# Mutating a nanobody against an Aurantimicrobium muconolactone Delta-isomerase family protein

The surface this nanobody covers is built mostly from helices, with strands and a short loop alongside. It offers methionines, valines and other nonpolar side chains, together with charged aspartate, glutamate and lysine. It belongs to the target, a muconolactone Delta-isomerase family protein from Aurantimicrobium. All structures and outcomes here are a model's predictions, and none comes from an experiment.

Target sequence: MSEFMVISTFKPGTDMSDVMKVVEEEKLKVKELQAAGRMGQIFLAVPQGKVFINLDAEDAVAAEAAVKELPMSAWWDLEVFTLSGKA

Starting nanobody: QVQLQESGGGLVQAGGSLRLSCAASGRSIDFLIRGWYRQAPGKERELVATIDFLGGIKYADSVRGRFTIARDNAKNTVYLQMNSLNPEDTAVYYCNAGSLDLYEIEPYDYWGQGTQVTVSS

Structure prediction before any mutation:
């Protein structure tokens, strides 16, 4: 298991009213993944349209796949970063 | 605690204009979407207009071309400019804001108390 940060950016032209329809489902899935130890903290940078998601996964592909389980990922472009450790 | 406060409602003659304001105060929070809804007596609350953090805007068909939604982020305020008003626009107007809140104790949907708009013929 390695630690990752996935940076999720809302795609241009996203209809936020559609995104708001899945907030309850998103919240439930986040809790599920956190309870399983697969997802850590989530940080919101709303003015920049970004969501930062900490994950533990086998590799970068698995980290990306876990973020794609979130309903809101349908509107995101993802960047995956392997974390070397904490300062 | 986040609070939304509407202002700018009142009585206006048909063909007139009003500008509603919705200021957010309290705990600092970034909203994904903000909007205006209205409810006439005996009717269900209906969407009037929304503006999201990406600048996307939507209007109900009944108000398109007459109403304009705008946002002032520095004042944490959303406006609804209402032109060419007619008696069918008479309603209580509510502002609404949606956030992504992953914590159990915080709401992700905020509503103001409403402001009355009355359009006389």
């Amino acid at each position: 298991m390695s630690e990752f940060m996935v940076i999720s950016t809302f795609k241009p032209g996203t209809d936020m009213s559609d995104v708001m329809k899945v907030v309850e489902e998103e919240k439930l899935k986040v809790k599920e993944l956190q309870a399983a130890g697969r997802m850590g903290q989530i940080f919101l940078a709303v003015p920049q349209g970004k969501v930062f998601i900490n994950l533990d996964a086998e590799d970068a592909v698995a980290a990306e796949a876990a973020v794609k389980e979130l309903p809101m990922s349908a509107w995101w472009d993802l960047e995956v970063f392997t974390l070397s450790g904490k300062a | 605690q986040v609070q939304l406060q509407e202002s700018g409602g009142g009585l206006v003659q048909a063909g007139g204009s009003l500008r509603l304001s919705c200021a957010a105060s309290g705990r600092s929070i970034d909203f994904l979407i903000r909007g205006w809804y209205r409810q006439a007596p005996g009717k269900e609350r209906e969407l009037v207009a929304t503006i999201d953090f990406l600048g996307g805007i939507k209007y109900a068909d009944s108000v398109r071309g007459r109403f304009t939604i705008a946002r002032d982020n520095a004042k944490n305020t959303v406006y609804l400019q209402m032109n060419s008003l007619n008696p069918e626009d008479t309603a209580v107007y509510y502002c609404n804001a949606g956030s992504l809140d992953l914590y159990e104790i915080e709401p992700y949907d905020y509503w103001g108390q409403g402001t009355q708009v009355t359009v006389s013929s």

Residues are numbered sequentially along each chain, not by an antibody scheme. All three binding loops of the starting nanobody take part. CDR1 lies against target Met16, Ser17, Met20, Val46 and Pro47. In CDR2, Phe53 fills a nonpolar patch while Lys58 pairs with target Asp15. CDR3 reaches target residues including Val23, Lys27, Lys31, Ile42 and Leu44. Each design is made from and compared with the incumbent, the best sequence so far.

1. Leu32Val, in CDR1, underperforms the starting nanobody in silico. Leu32 rests against target Met16, Met20 and Val46, whereas the valine design cannot be placed reliably on the target. Valine is shorter and branches next to the backbone, so it may fit these nonpolar partners poorly.

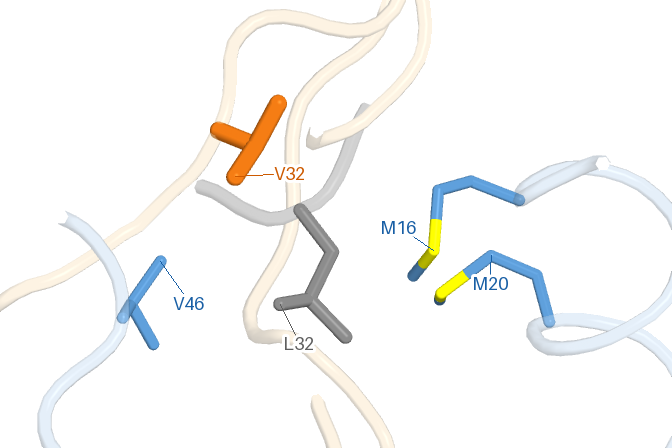
Leu32Val laid onto the earlier pose, with the old side chain gray, the new one orange, and target Met16, Met20 and Val46 blue. These views use one predicted model apiece and draw its polar contacts as dashes; only those that persist from model to model count as bonds in the text.

2. Ile105Tyr and Pro107Leu, both in CDR3, together give a predicted loss. Neither original residue touches the target consistently, and the new binding geometry is uncertain. The contacts do not explain the result, and neither mutation can be singled out.

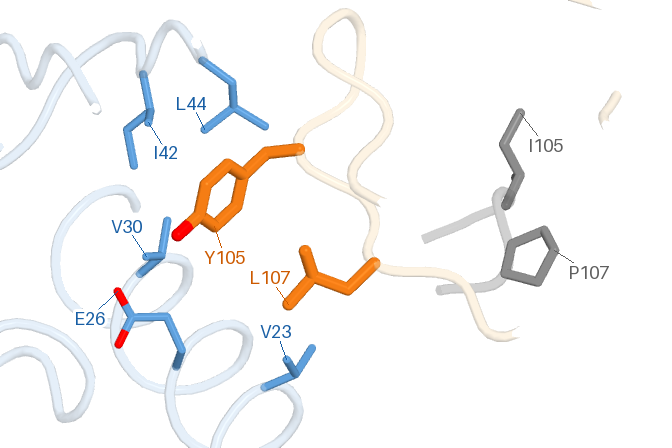
Ile105Tyr and Pro107Leu laid onto the earlier pose, with target Val23, Glu26, Val30, Ile42 and Leu44.

3. Pairing Leu32Val with Ile105Tyr is expected to reduce affinity. Position 32 lets go of target Met16, Met20 and Val46, while Tyr105 only grazes target Lys31. The nanobody shifts: its Asp30 and Ile33 lose contacts, and its Leu54 and Leu100 gain others. New contacts can thus accompany a poorer design.

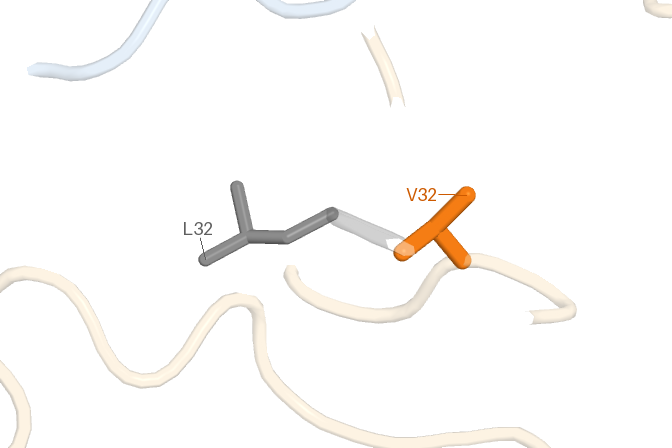
Leu32Val with the old binder laid onto the new pose and no target residue near enough to draw.

4. Gly56Lys, in CDR2, leaves predicted binding about the same. Glycine has no stable partner, and the lysine merely brushes the target loop of Gly13, Thr14 and Asp15. Binder Leu102 and Glu106 also pick up contacts with target Lys27, to no clear benefit. The starting nanobody remains the incumbent.

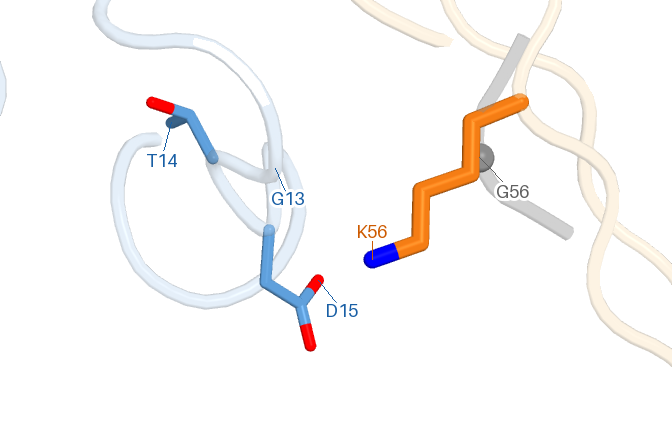
Gly56Lys with target Gly13, Thr14 and Asp15.

5. With Ile29Asp, in CDR1, the modelled interface deteriorates. Ile29 makes no lasting contact with the target, yet the aspartate design finds no dependable pose. Swapping a nonpolar side chain for a charge might disturb the loop, but the contacts offer no explanation.

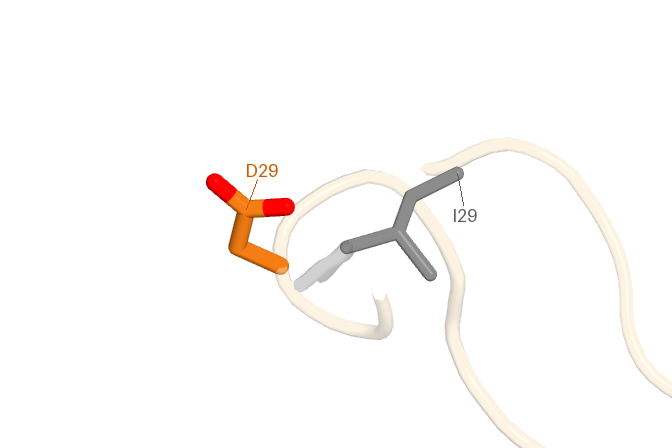
Ile29Asp laid onto the earlier pose, with no target residue near enough to draw.

6. Pro107Leu alone is predicted to weaken binding. The proline has no regular target partner, and with leucine the nanobody's placement becomes uncertain. Proline restricts the backbone, which may help CDR3 in this particular sequence.

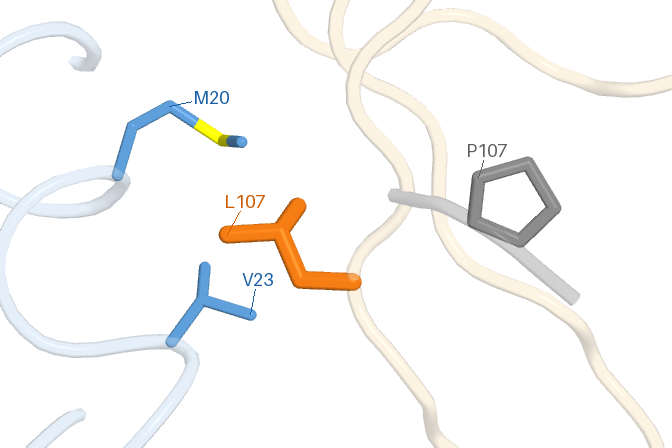
Pro107Leu laid onto the earlier pose, with target Met20 and Val23.

7. Phe53Gln, in CDR2, roughly ties with the incumbent in silico and is not kept. The ring lies against target Phe10, Met16, Val46 and Gly49, while glutamine meets target Val46 and Pro47. Well packed as it looks, the aromatic ring appears replaceable.

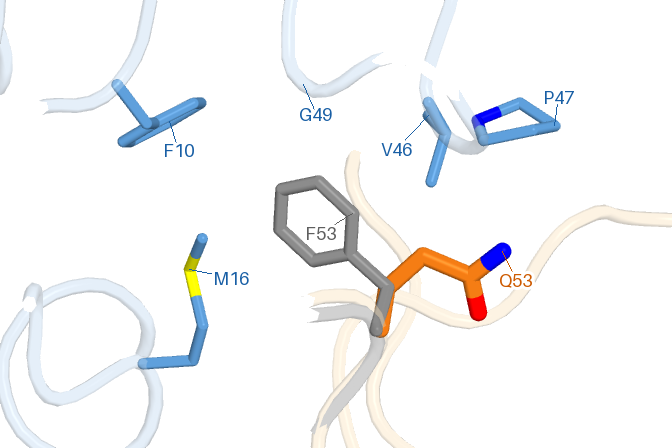
Phe53Gln with target Phe10, Met16, Val46, Pro47 and Gly49.

8. Phe53Asn with Gly56Lys brings a predicted gain, and this design becomes the incumbent. Asn53 stays against target Met16 and Val46 and adds a hydrogen bond to the Val46 backbone, something a phenyl ring cannot supply. Lys56 settles against target Asp15, whose charge is complementary, while binder Leu32 loses target Val46. Since Gly56Lys alone is neutral, the gain may come from the asparagine or from the combination.

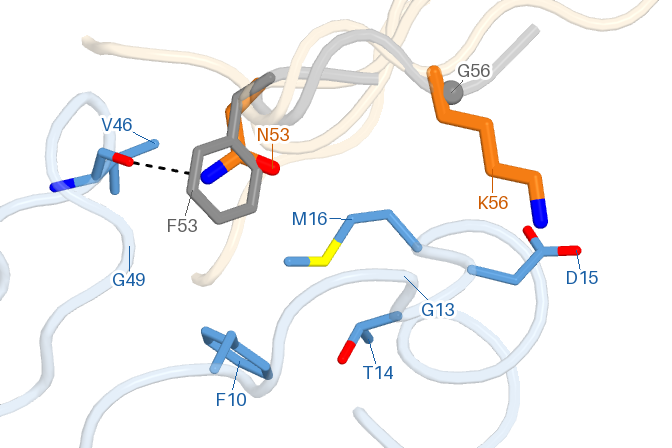
Phe53Asn and Gly56Lys with target Phe10, Gly13, Thr14, Asp15, Met16, Val46 and Gly49.

9. Lys58Gln in CDR2 and Leu102Gly in CDR3 produce a large predicted loss. In the incumbent, Lys58 forms a salt bridge with target Asp15 and a hydrogen bond to target Ser17, and Leu102 leans on target Ile42. The new design has no reliable pose. Glutamine removes the charge and glycine removes a nonpolar side chain, so either or both could be responsible.

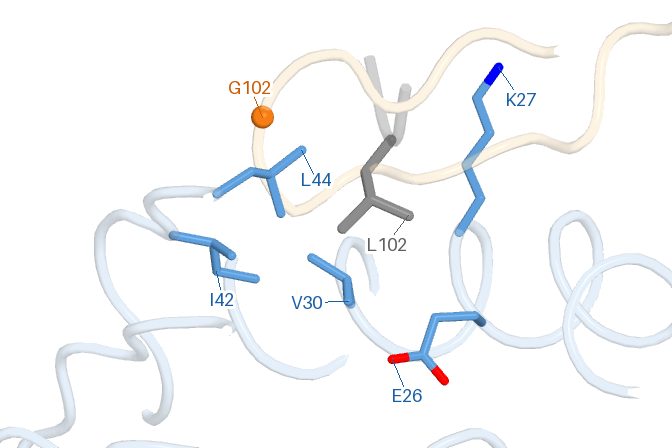
Leu102Gly laid onto the earlier pose, with target Glu26, Lys27, Val30, Ile42 and Leu44.

10. Leu32Val, now in the updated incumbent, is expected to reduce affinity sharply. Leucine touches target Met20, but valine holds no partner and the nanobody moves. Binder Asp30 leaves target Val46 and Pro47, and binder Ile33 leaves target Ser17. Fresh CDR2 contacts do not compensate, which suggests that position 32 helps seat CDR1.

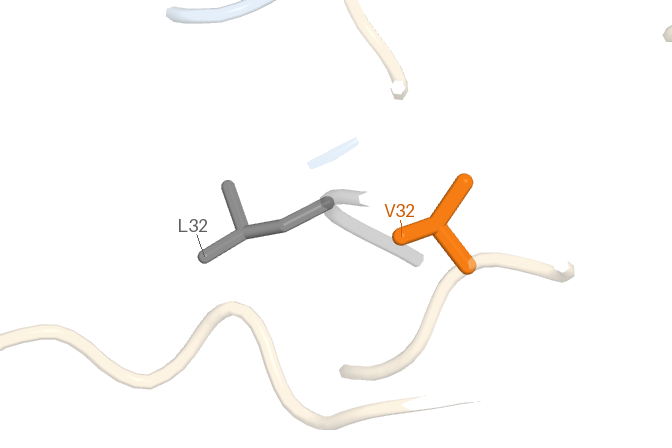
Leu32Val with the old binder laid onto the new pose and no target residue within drawing range.

11. Ser99Gly and Tyr103Trp, in CDR3, underperform by a wide margin in silico. Ser99 only skims target Met20, and Tyr103 makes a backbone hydrogen bond with target Lys27. No trustworthy pose emerges after the change. Added flexibility or the larger ring could be at fault, and this design cannot separate them.

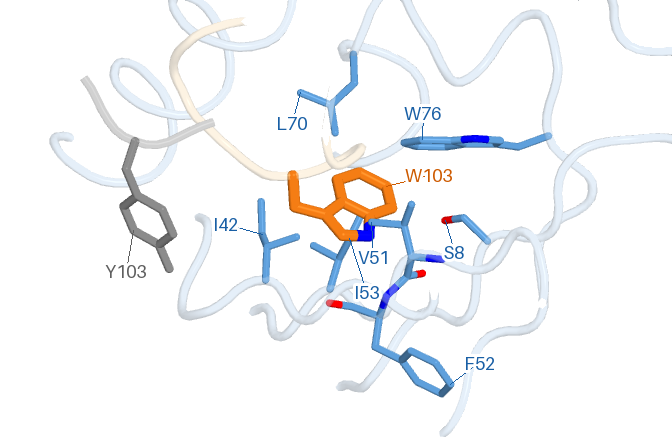
Tyr103Trp laid onto the earlier pose, with target Ser8, Ile42, Val51, Phe52, Ile53, Leu70 and Trp76.

12. Pro107Leu, tried again, outperforms the incumbent in silico and is carried forward. Where proline has no steady partner, leucine nestles against target Met20 and Val23. Binder Leu54 gains target Phe10, and binder Asp52 hydrogen-bonds to the target Met16 backbone, although it also nears the like-charged Asp15. Binder Ile33, Leu100 and Leu102 give up contacts. Only Asn53 and Lys56 distinguish this from design 6, so the mutation's value depends on another loop.

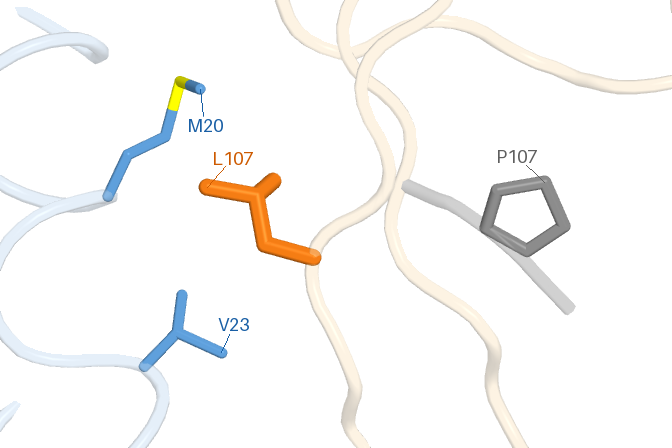
Pro107Leu with target Met20 and Val23, the old binder laid onto the new pose.

13. Leu32Ile is predicted to weaken binding greatly. Leu32 contacts target Met20, while the isoleucine design cannot be positioned with confidence. The two side chains are isomers, so shape is the likely cause: like valine, isoleucine branches at the beta carbon.

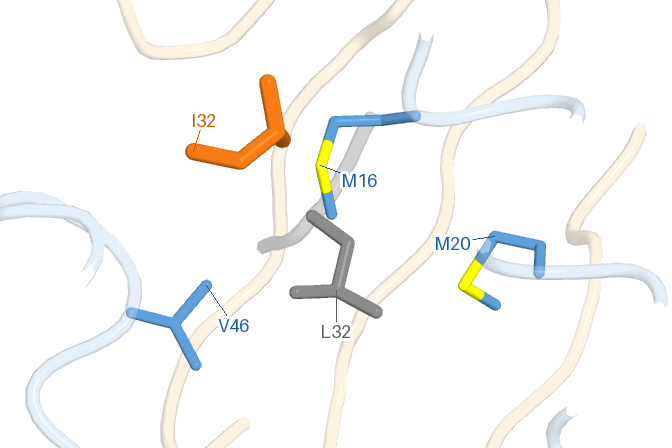
Leu32Ile with target Met16, Met20 and Val46.

14. With Gly98Leu and Leu102Ala, in CDR3, the modelled interface improves, and both are kept. Leu98 reaches target Met20, where glycine has no consistent contact, and Ala102 retains the contact that leucine makes with target Leu44. Binder Ile33 also gains target Met16 and Ser17. Added nonpolar packing is a plausible reason, but neither mutation is tested alone.

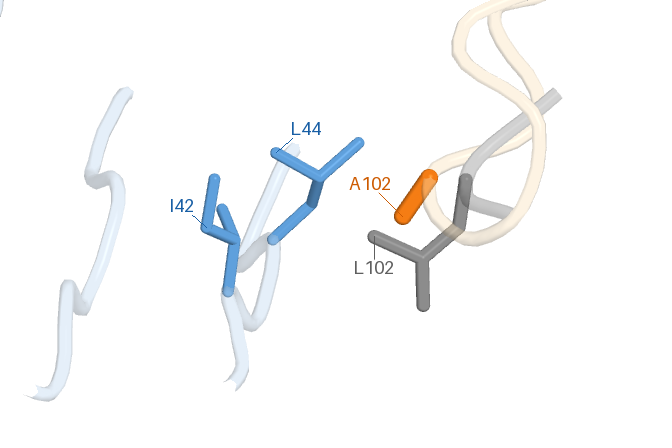
Leu102Ala with target Ile42 and Leu44.

15. Leu32Phe is expected to enhance affinity and joins the incumbent. Leucine at this stage touches target Val46, whereas phenylalanine spans target Met16, Met20, Leu44 and Val46. A broad ring without beta branching probably fills this patch in a way valine and isoleucine cannot. CDR3 adjusts too: Leu100 gains target Val23 and Ile105 gains target Glu26, while Leu98 loses target Met20 and Leu107 loses target Val23.

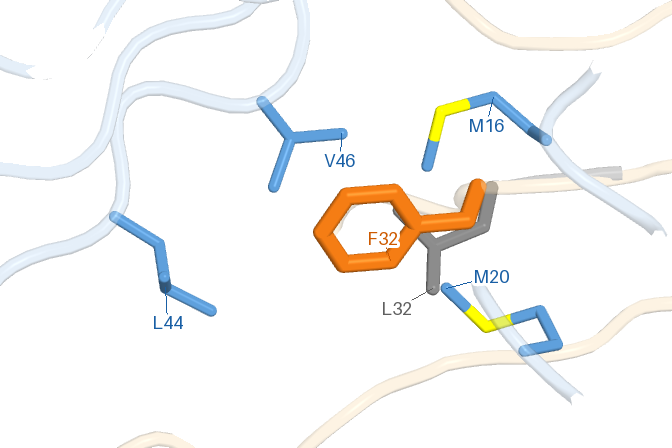
Leu32Phe with target Met16, Met20, Leu44 and Val46.

16. Ile29Asp, repeated in this incumbent, makes essentially no predicted difference and is not adopted. Neither side chain engages the target steadily, though binder Asp30 loses target Pro47. The penalty seen in design 5 is absent, perhaps because the rest of the interface now holds the pose better.

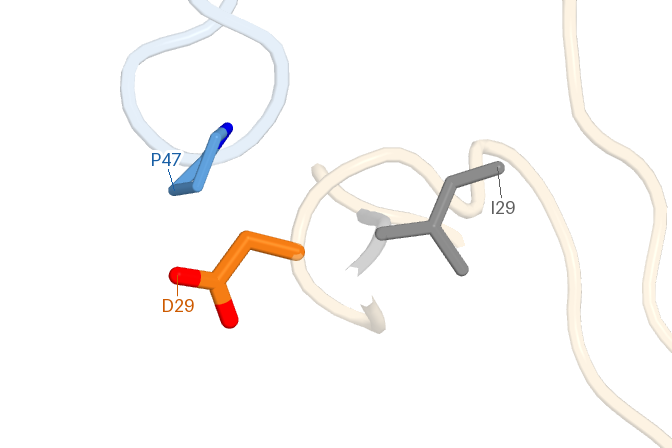
Ile29Asp with target Pro47, the old binder laid onto the new pose.

The best overall is design 15, which carries Leu32Phe, Phe53Asn, Gly56Lys, Gly98Leu, Leu102Ala and Pro107Leu. It far outperforms the starting nanobody in silico, and its interface is predicted with confidence.

Final nanobody: QVQLQESGGGLVQAGGSLRLSCAASGRSIDFFIRGWYRQAPGKERELVATIDNLGKIKYADSVRGRFTIARDNAKNTVYLQMNSLNPEDTAVYYCNALSLDAYEIELYDYWGQGTQVTVSS

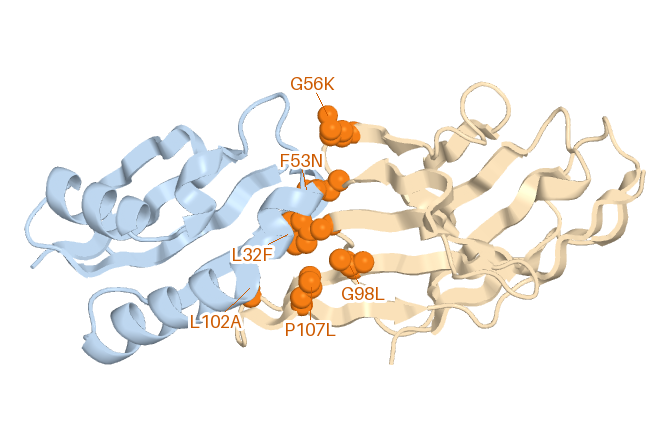
The whole final complex, with the target pale blue, the binder pale orange and the side chains that differ from the start as orange spheres.

The predictions favor a binder that covers the target's nonpolar patch of Met16, Met20, Leu44 and Val46. Binder position 32 is the clearest case, with phenylalanine preferred to leucine. Around it, binder Asp30 lies against target Val46 and Pro47, and binder Ile33 and Leu54 flank target Met16.

In CDR2, the favored arrangement has a small amide at 53 bonding to the target Val46 backbone, Asp52 bonding to the target Met16 backbone, and lysines at 56 and 58 beside target Asp15. In CDR3, nonpolar side chains at 100, 105 and 107 line the target's helical surface, and Glu106 pairs with target Lys27. Alanine suffices at 102 alongside Leu98, while leucine at 107 helps only once Asn53 and Lys56 are present.

The predictions argue against beta-branched valine or isoleucine at binder position 32. They also disfavor the designs that put glycine at 99 or 102, remove the charge at 58, or introduce Trp103 or Tyr105, although each of those mutations is tested only as part of a pair.